# Side-chain changes in a nanobody modelled against FliT

The target was the flagellar protein FliT from Cytobacillus.

Target sequence: MTATTDLIVCTRELLLHLNQGLPEHEREAYIKKTDNLLDQRFILMRQVDFQSTEAQKMKDVLLKQDRAIKQLLDQHQQIIKDDIKRLKVQKVKSKQYANPYEAVGMSDGVFYDKRN

Starting nanobody (VHH), numbered sequentially along the chain: EVQLVESGGGVVQPGGSLRLSCAASGFTFSNYIMSWVRQAPGKGPEWVSSIFIIENAALYADSVKGRFTISRDNSKNTLYLQMNSLRPEDTALYYCARDSGSDDPSDFDYSSQGTLVTVSS

Predicted starting complex, target first:
């Protein structure tokens, strides 16, 4: 229909996907789908004329959707950070008897690297 | 404690420009939609502009489109409003506001005290 309508629809699909939550299994496929939907939304954000009358009429929907995405992405990022911390503790305990060194400092994955 | 402190107001001739700043503290600035609101003498508040959290896209009132630009610098916790081609009807108290985080759109939980912009010939 219009670029504004396309953005709202794409964002709704992204929100439905995010509200399913991070799975215990096949998390890589889930994150890849999240990244694809975010990329699709990024393209649509650049196509919308936010100064148009249509975008102004949809102001509240557009802003509410943006806030909801941020909130869900932050929740997922916190879960991933907590999982990484738990795995590092488990690895240190296992390594005390076999290998006292495991060198690595890592940032979070690709999931959130370009939007914030 | 949440604080929003604005600056940059003043007196300017029609056609002139001003840049307003709003320094934020006491919260994670990058997690909030931020807005500029103005109130002309004897009138109620008028929404001016809001800026998105993800992608720095922005929305503007019809009265300021093409003349005003909202922006944010999350590393400095600062919101900006660049006002160009100013008109006498832009004369108002300008303040920044934080979105409440509730489901009520355009609901602000904190605002600054405001800085006066006077456009007079």
């Amino acid at each position: 229909m219009t670029a504004t309508t396309d953005l709202i629809v794409c964002t709704r699909e992204l929100l439905l996907h995010l509200n399913q939550g991070l799975p215990e299994h096949e998390r890589e496929a889930y994150i890849k789908k999240t990244d694809n939907l975010l990329d699709q939304r990024f393209i649509l954000m650049r196509q919308v004329d936010f100064q148009s009358t249509e975008a102004q009429k949809m102001k509240d929907v557009l802003l509410k959707q943006d806030r909801a995405i941020k909130q869900l992405l932050d929740q997922h990022q916190q879960i991933i950070k907590d999982d990484i911390k738990r795995l590092k503790v488990q690895k240190v305990k296992s390594k005390q008897y076999a290998n006292p060194y495991e060198a690595v400092g890592m940032s979070d994955g690709v999931f959130y690297d370009k939007r914030n | 404690e949440v604080q929003l402190v604005e600056s940059g107001g003043g007196v300017v001739q029609p056609g002139g420009s001003l840049r307003l700043s709003c320094a934020a503290s006491g919260f994670t600035f990058s997690n909030y939609i931020m807005s500029w609101v103005r109130q002309a003498p004897g009138k109620g508040p008028e929404w001016v502009s809001s800026i998105f959290i993800i992608e720095n896209a922005a929305l503007y009132a019809d009265s300021v489109k093409g003349r005003f630009t909202i922006s944010r610098d999350n590393s400095k916790n600062t919101l900006y409003l660049q006002m160009n081609s100013l008109r006498p009807e832009d004369t108002a108290l300008y303040y920044c506001a934080r979105d409440s985080g509730s489901d009520d759109p355009s609901d602000f939980d904190y605002s600054s005290q405001g800085t006066l912009v006077t456009v007079s010939s």

All structures and binding outcomes described here were predicted by a model, and none was measured.

## 1. Binder positions 101, 105 and 106

The first mutant changed glycine 101 to glutamine, proline 105 to asparagine and serine 106 to asparagine, and was a better predicted binder than the starting design. Gln101 rested against target Arg67, which the glycine had only grazed. Asn105 gave up the proline's contact with target Asp60 and lay just within reach of Arg67, while Asn106 made a hydrogen bond to Asp60 where the serine had had no steady partner.

Longer amide side chains plausibly suited this charged patch, although the comparison could not credit any one change. This mutant became the parent, the design on which further changes were made.

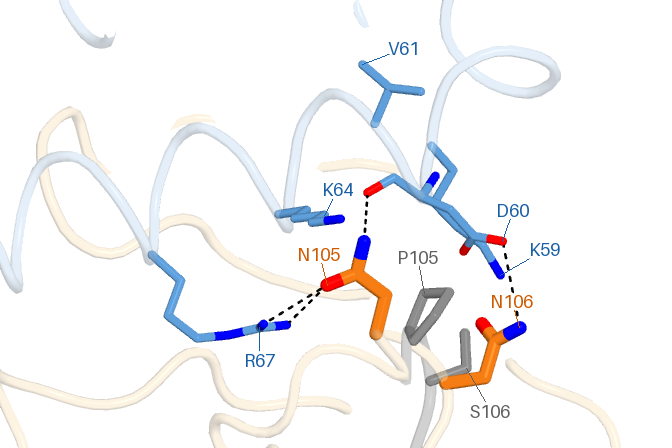
Serine 106 and proline 105, each changed to asparagine, near target Asp60, Lys64 and Arg67, with old side chains gray, new ones orange and target residues blue. Each close-up shows one of several predicted models, with close polar atoms joined by dashes; the description keeps to bonds found in a majority of the models.

## 2. Binder positions 53, 103 and 105

Changing isoleucine 53 to aspartate, aspartate 103 to tryptophan and asparagine 105 to tyrosine made the nanobody far less likely to bind, by the model. In the parent, Ile53 lay against target Lys70 and hydrogen-bonded through its backbone to target Asp66, whereas the other two residues only skimmed the target. The mutant could not be placed reliably. A carboxylate near Asp66 or crowding by the new rings may have been responsible.

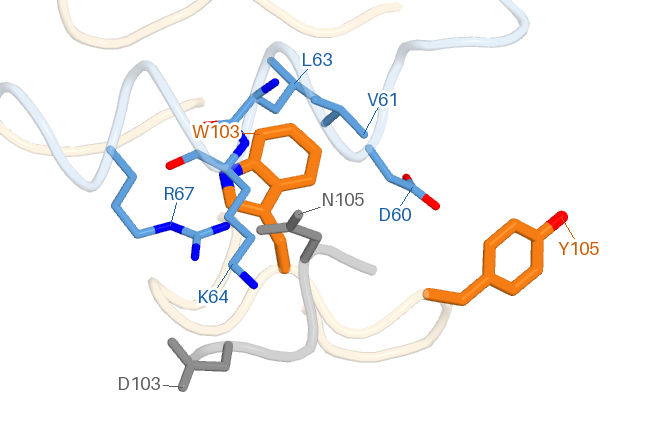
Aspartate 103 to tryptophan and asparagine 105 to tyrosine, overlaid on the parent's pose near target Asp60, Lys64 and Arg67.

## 3. Binder position 103

Aspartate 103 to tyrosine was predicted to be harmful. The aspartate had made only marginal contact with target Lys64, and the mutant's position on FliT was uncertain, so contacts explained little. A negative charge may have been useful near that lysine even without close contact, or the ring may have been too bulky.

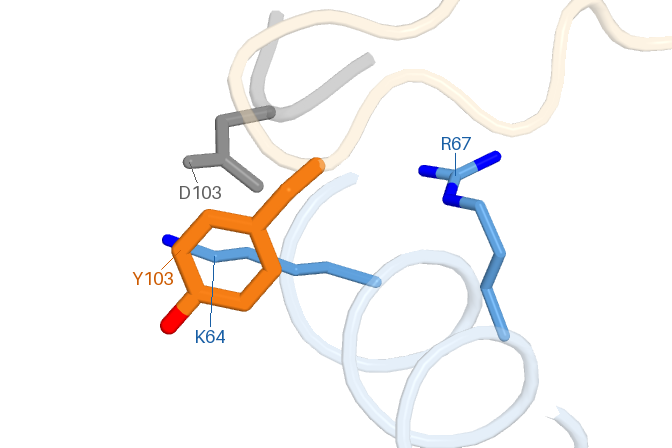
Aspartate 103 to tyrosine, with target Lys64 and Arg67.

## 4. Binder positions 52, 103 and 105

A mutant combining phenylalanine 52 to tryptophan, aspartate 103 to glutamine and asparagine 105 to tyrosine ranked far lower than the parent. Phe52 had occupied a largely hydrophobic site formed by target Met45, Phe50, Leu62, Leu63 and Asp66. The model found no dependable arrangement for the mutant. The larger indole may have overfilled the site, but its effect could not be separated from those of the other changes.

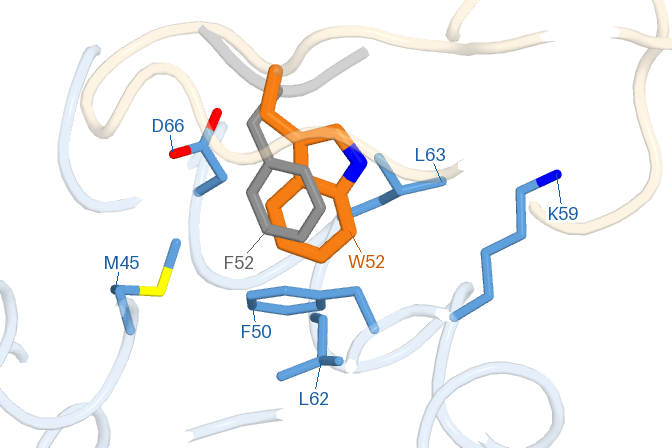
Phenylalanine 52 to tryptophan among target Met45, Phe50, Leu62 and Leu63.

## 5. Binder positions 55, 101 and 106

With glutamate 55 changed to asparagine, glutamine 101 to glycine and asparagine 106 to serine, the modelled interface deteriorated sharply. Glu55 had leaned on target Phe42 and Met45, and the two reversions removed side chains that reached target Arg67 and Asp60. No well-defined complex remained, possibly because separate parts of the interface lost support at once.

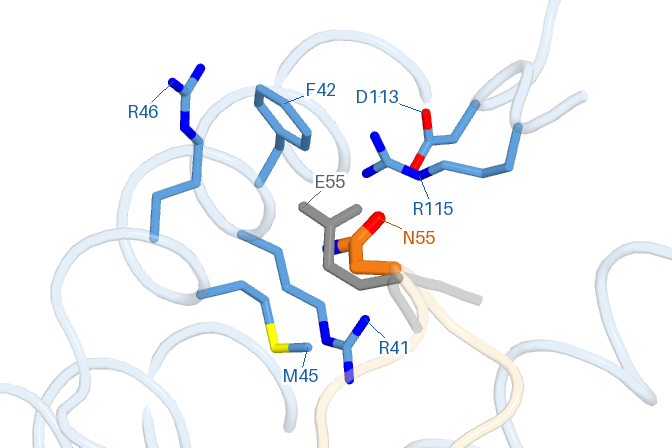
Glutamate 55 to asparagine, superimposed on the parent's pose beside target Arg41, Phe42 and Met45.

## 6. Binder position 53

Isoleucine 53 to phenylalanine gave a much poorer predicted binder. The isoleucine had sat against target Lys70 with its backbone bonded to target Asp66, and no trustworthy contacts could be assigned to its replacement. Both residues are hydrophobic, which suggested that size or shape mattered at this position.

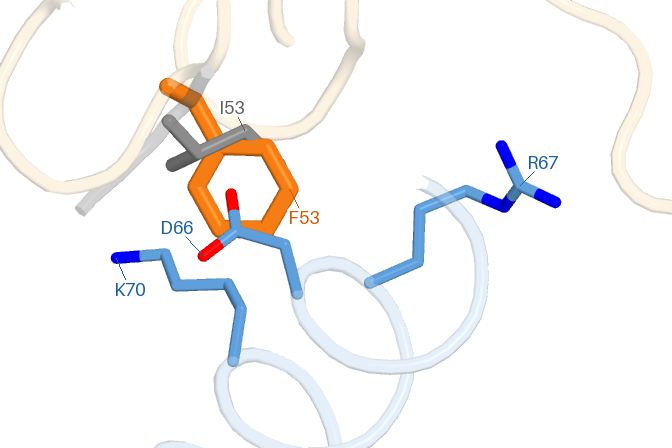
Isoleucine 53 to phenylalanine, with target Asp66, Arg67 and Lys70.

## 7. Binder position 55

Changing glutamate 55 to leucine was predicted to be harmless, and the mutant ranked about level with the parent. Whereas the glutamate had touched target Phe42 and Met45, the leucine met target Arg41, Met45 and Phe50 and formed a backbone hydrogen bond to Asp66.

Elsewhere, binder Lys65 gained a hydrogen bond to target Gln56, but binder Phe52 lost contact with target Met45, as did binder Tyr60 with target Gln51. These gains and losses may have cancelled. The change was not kept.

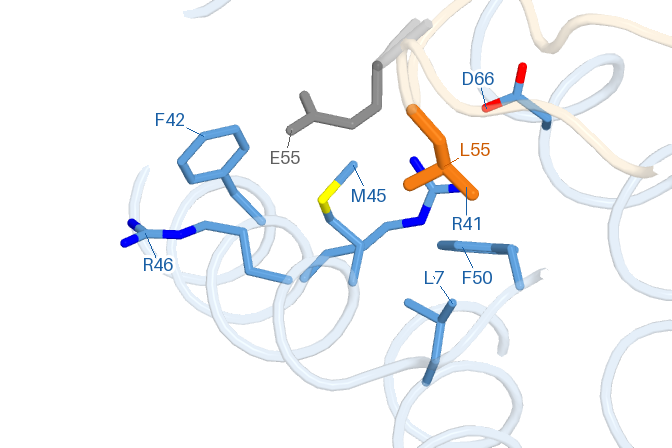
Glutamate 55 to leucine near target Arg41, Phe42, Met45, Phe50 and Asp66.

## 8. Binder position 52

The mutant carrying phenylalanine 52 to valine ranked far lower. The parent's ring had spanned the site from target Met45 and Phe50 to Leu62 and Leu63, and without it the model did not settle on a binding mode. Valine is also nonpolar, but it was probably too short to fill that space.

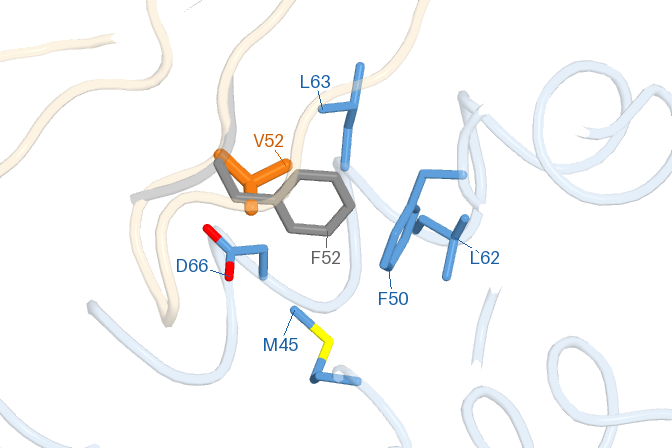
Phenylalanine 52 to valine, with target Met45, Phe50, Leu62, Leu63 and Asp66.

## 9. Binder position 53

Isoleucine 53 to valine was predicted to be very harmful. The parent's contacts with target Asp66 and Lys70 could not be traced in the poorly defined complex that resulted. Valine keeps the branching of isoleucine and is only one carbon smaller, so the contacts did not account for so large a loss. Together with the phenylalanine result, it implied a narrow tolerance for shape.

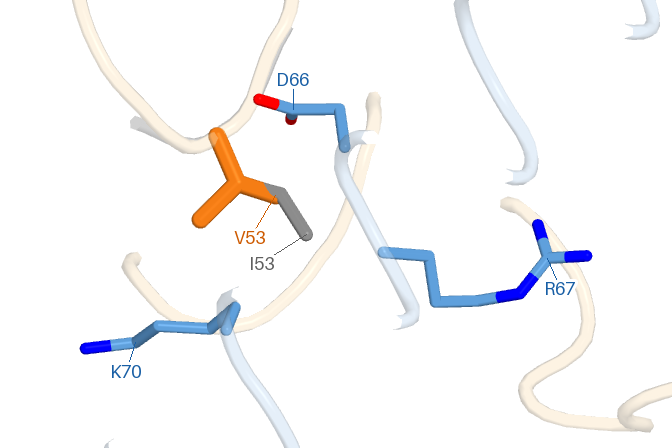
Isoleucine 53 to valine beside target Asp66, Arg67 and Lys70.

## 10. Binder position 33

After isoleucine 33 was changed to valine, the nanobody was less likely to bind, by the model. Ile33 had contacted target Leu63, a helix residue also covered by binder Phe52. The mutant's placement was unreliable, but a shorter side chain might have left a gap in the hydrophobic packing around that leucine.

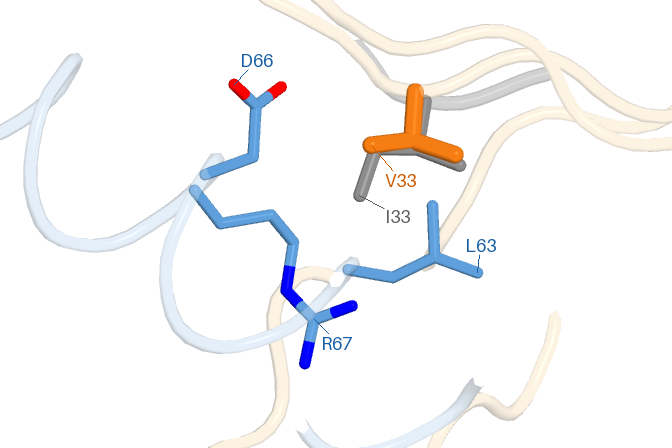
Isoleucine 33 to valine near target Leu63, Asp66 and Arg67.

## 11. Binder position 52

Phenylalanine 52 to asparagine produced a far poorer predicted binder. The ring's contacts around target Phe50, Leu62 and Leu63 gave way to an uncertain interface. A small amide is costly to bury among nonpolar groups, but valine had also fared badly, so loss of the ring was the likelier common cause.

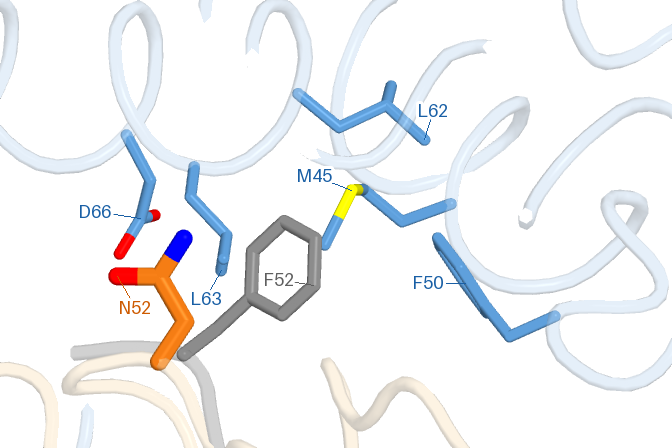
Phenylalanine 52 to asparagine, laid over the parent's pose among target Met45, Phe50, Leu62 and Leu63.

## 12. Binder position 54

When isoleucine 54 was changed to leucine, the modelled interface improved. Both side chains lay along target Asp66, Ile69 and Lys70, but Leu54 also made a backbone hydrogen bond to Asp66, one present in the starting design and absent from the parent. Moving the branch point away from the main chain may have let the loop sit more favorably against the target helix. This mutant became the parent.

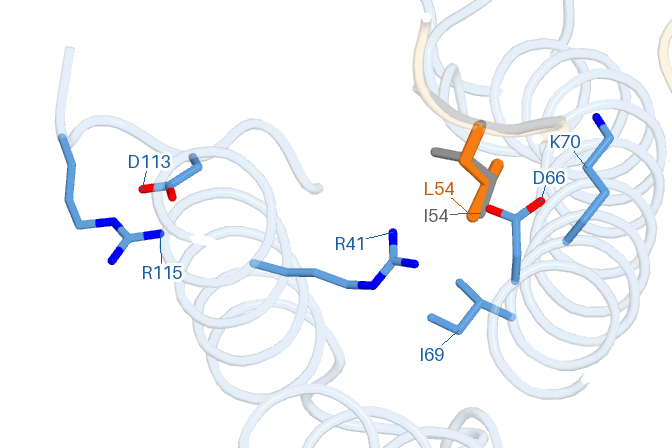
Isoleucine 54 to leucine, with target Asp66, Ile69 and Lys70.

## 13. Binder positions 52, 54 and 103

Phenylalanine 52 to asparagine, leucine 54 to isoleucine and aspartate 103 to arginine together ranked far below the parent. In that parent, Phe52 filled the hydrophobic site, and the backbones of Leu54 and Asp103 bonded to target Asp66 and Lys64, respectively. The mutant had no dependable placement. Earlier single changes had disfavored both Asn52 and Ile54, so any additional repulsion between Arg103 and target Lys64 remained conjectural.

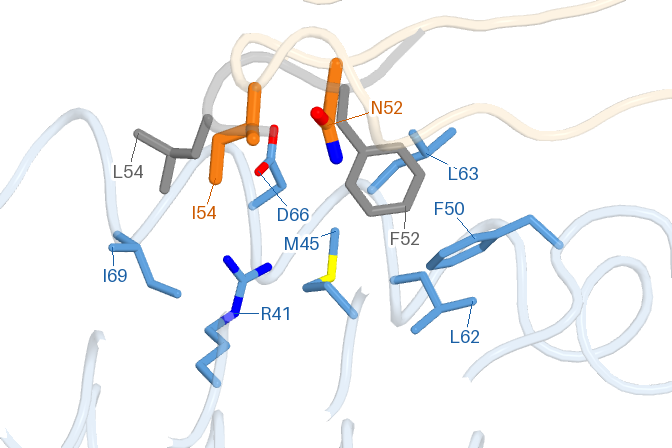
Leucine 54 to isoleucine and phenylalanine 52 to asparagine, overlaid on the parent's pose near target Phe50, Leu63, Asp66 and Ile69.

## 14. Binder position 101

Returning glutamine 101 to glycine was predicted to be harmful. The glutamine had lain against target Arg67, whereas the glycine merely brushed Arg67 and target Gln71. This reversion isolated one change from the first mutant and showed that Gln101 contributed in its own right, probably by giving the long arginine side chain a surface to rest on.

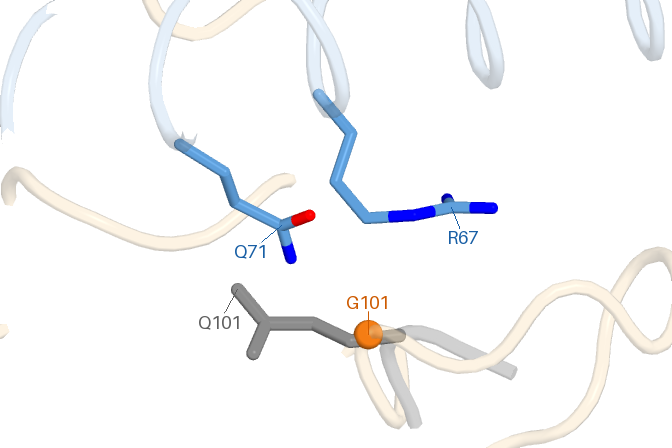
Glutamine 101 to glycine, with target Arg67 and Gln71.

## 15. Binder position 31

Asparagine 31 to aspartate left the nanobody about as likely to bind, by the model. Asp31 kept the asparagine's contact with target Lys70 and added a salt bridge to it, while binder Asn106 gained a hydrogen bond to the backbone of target Asp60. However, the new carboxylate also lay close to target Asp74, and repulsion between them may have offset the gains. The parent was retained.

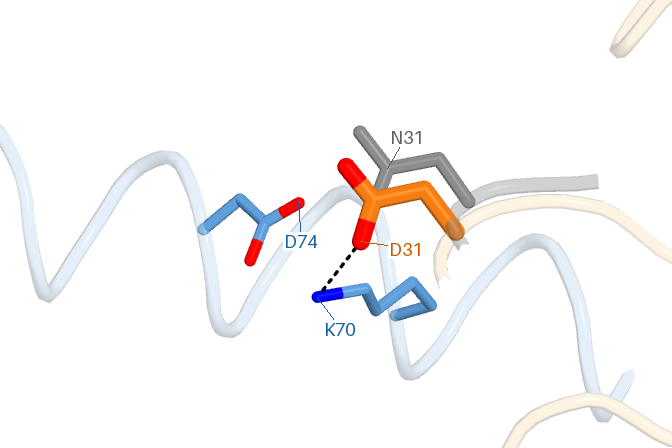
Asparagine 31 to aspartate near target Lys70 and Asp74.

## 16. Binder position 58

The modelled interface deteriorated greatly on changing alanine 58 to leucine. The alanine had scarcely reached target Phe50, and the mutant could not be positioned with confidence, so direct contacts did not explain the result. A bulkier residue may have disturbed the neighboring binder residues Ala57 and Leu59, both of which met Phe50 in the starting design.

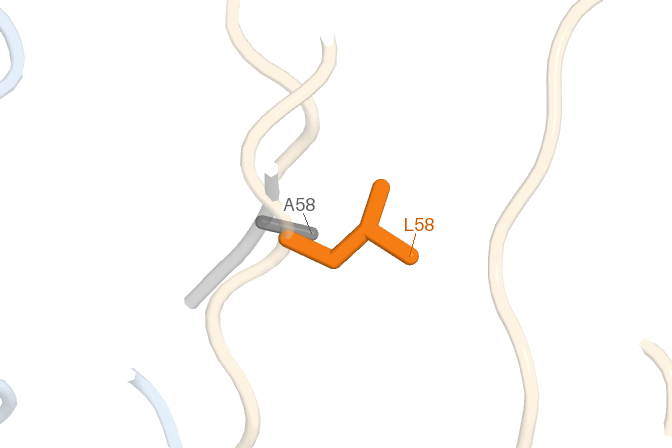
Alanine 58 to leucine, with no target residue near enough to be drawn.

## 17. Binder position 55

Glutamate 55 to isoleucine gave a far better predicted binder and was kept. The glutamate had touched target Phe42 and Met45; the isoleucine lay against Met45 and target Phe50 and made a backbone hydrogen bond to target Asp66. Binder Asn106 also gained a bond to the backbone of target Asp60. In exchange, binder Phe52 lost contact with Met45, and binder Gly66 lost its backbone bond to target Gln51.

Removing a charge from a nonpolar patch was unlikely to be the whole explanation, because leucine had made similar contacts without ranking higher. The branching of isoleucine may have fitted better, or the adjacent binder Leu54, absent when leucine was tried at position 55, may have helped.

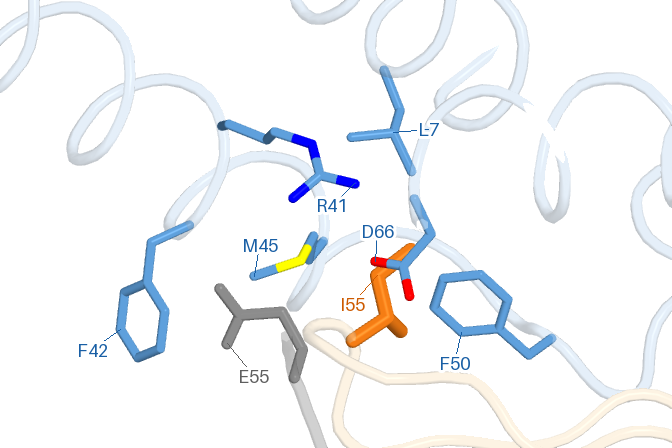
Glutamate 55 to isoleucine among target Phe42, Met45, Phe50 and Asp66.

## Final design

The last mutant was the best overall and ranked far higher than the starting design, with a confidently predicted interface. It carried Gln101, Asn105 and Asn106 from the first mutant, together with Leu54 and Ile55.

Final sequence: EVQLVESGGGVVQPGGSLRLSCAASGFTFSNYIMSWVRQAPGKGPEWVSSIFILINAALYADSVKGRFTISRDNSKNTLYLQMNSLRPEDTALYYCARDSQSDDNNDFDYSSQGTLVTVSS

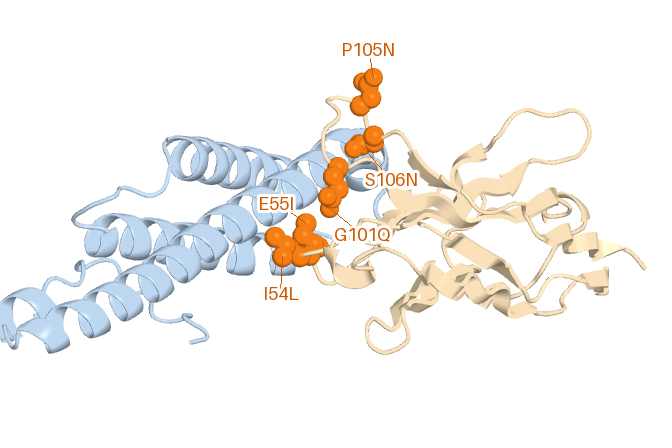
The whole final complex, with FliT pale blue, the nanobody pale orange and side chains that differ from the start as orange spheres.

## What the predictions favored against FliT

The predictions favored a closely fitted hydrophobic segment at binder positions 52 to 55. Phenylalanine was preferred at 52, against target Phe50, Leu62 and Leu63, followed by isoleucine at 53, leucine at 54 and isoleucine at 55. The backbones of residues 53 to 55 bonded to target Asp66, so their side chains probably shaped the loop as well as covering target Met45, Ile69 and Lys70. Binder Ile33 added packing at target Leu63. Binder Trp47, Ser50, Ala57, Leu59, Tyr60 and Lys65 extended the interface but were never varied.

Around target Asp60 and Arg67, the model favored polar partners: binder Gln101 against the arginine, the unchanged Asp99 in a salt bridge with it, and Asn106 hydrogen-bonded to both target residues. Of these, only Gln101 was tested alone.

The predictions argued against smaller residues at binder positions 33 and 52, a smaller or an aromatic residue at 53, leucine at 58, glycine at 101 and tyrosine at 103. An added salt bridge to target Lys70 brought no predicted gain when it also placed a negative charge beside target Asp74. Across the nonpolar sites, hydrophobicity alone was not enough, and the model was sensitive to the length and branching of the side chain.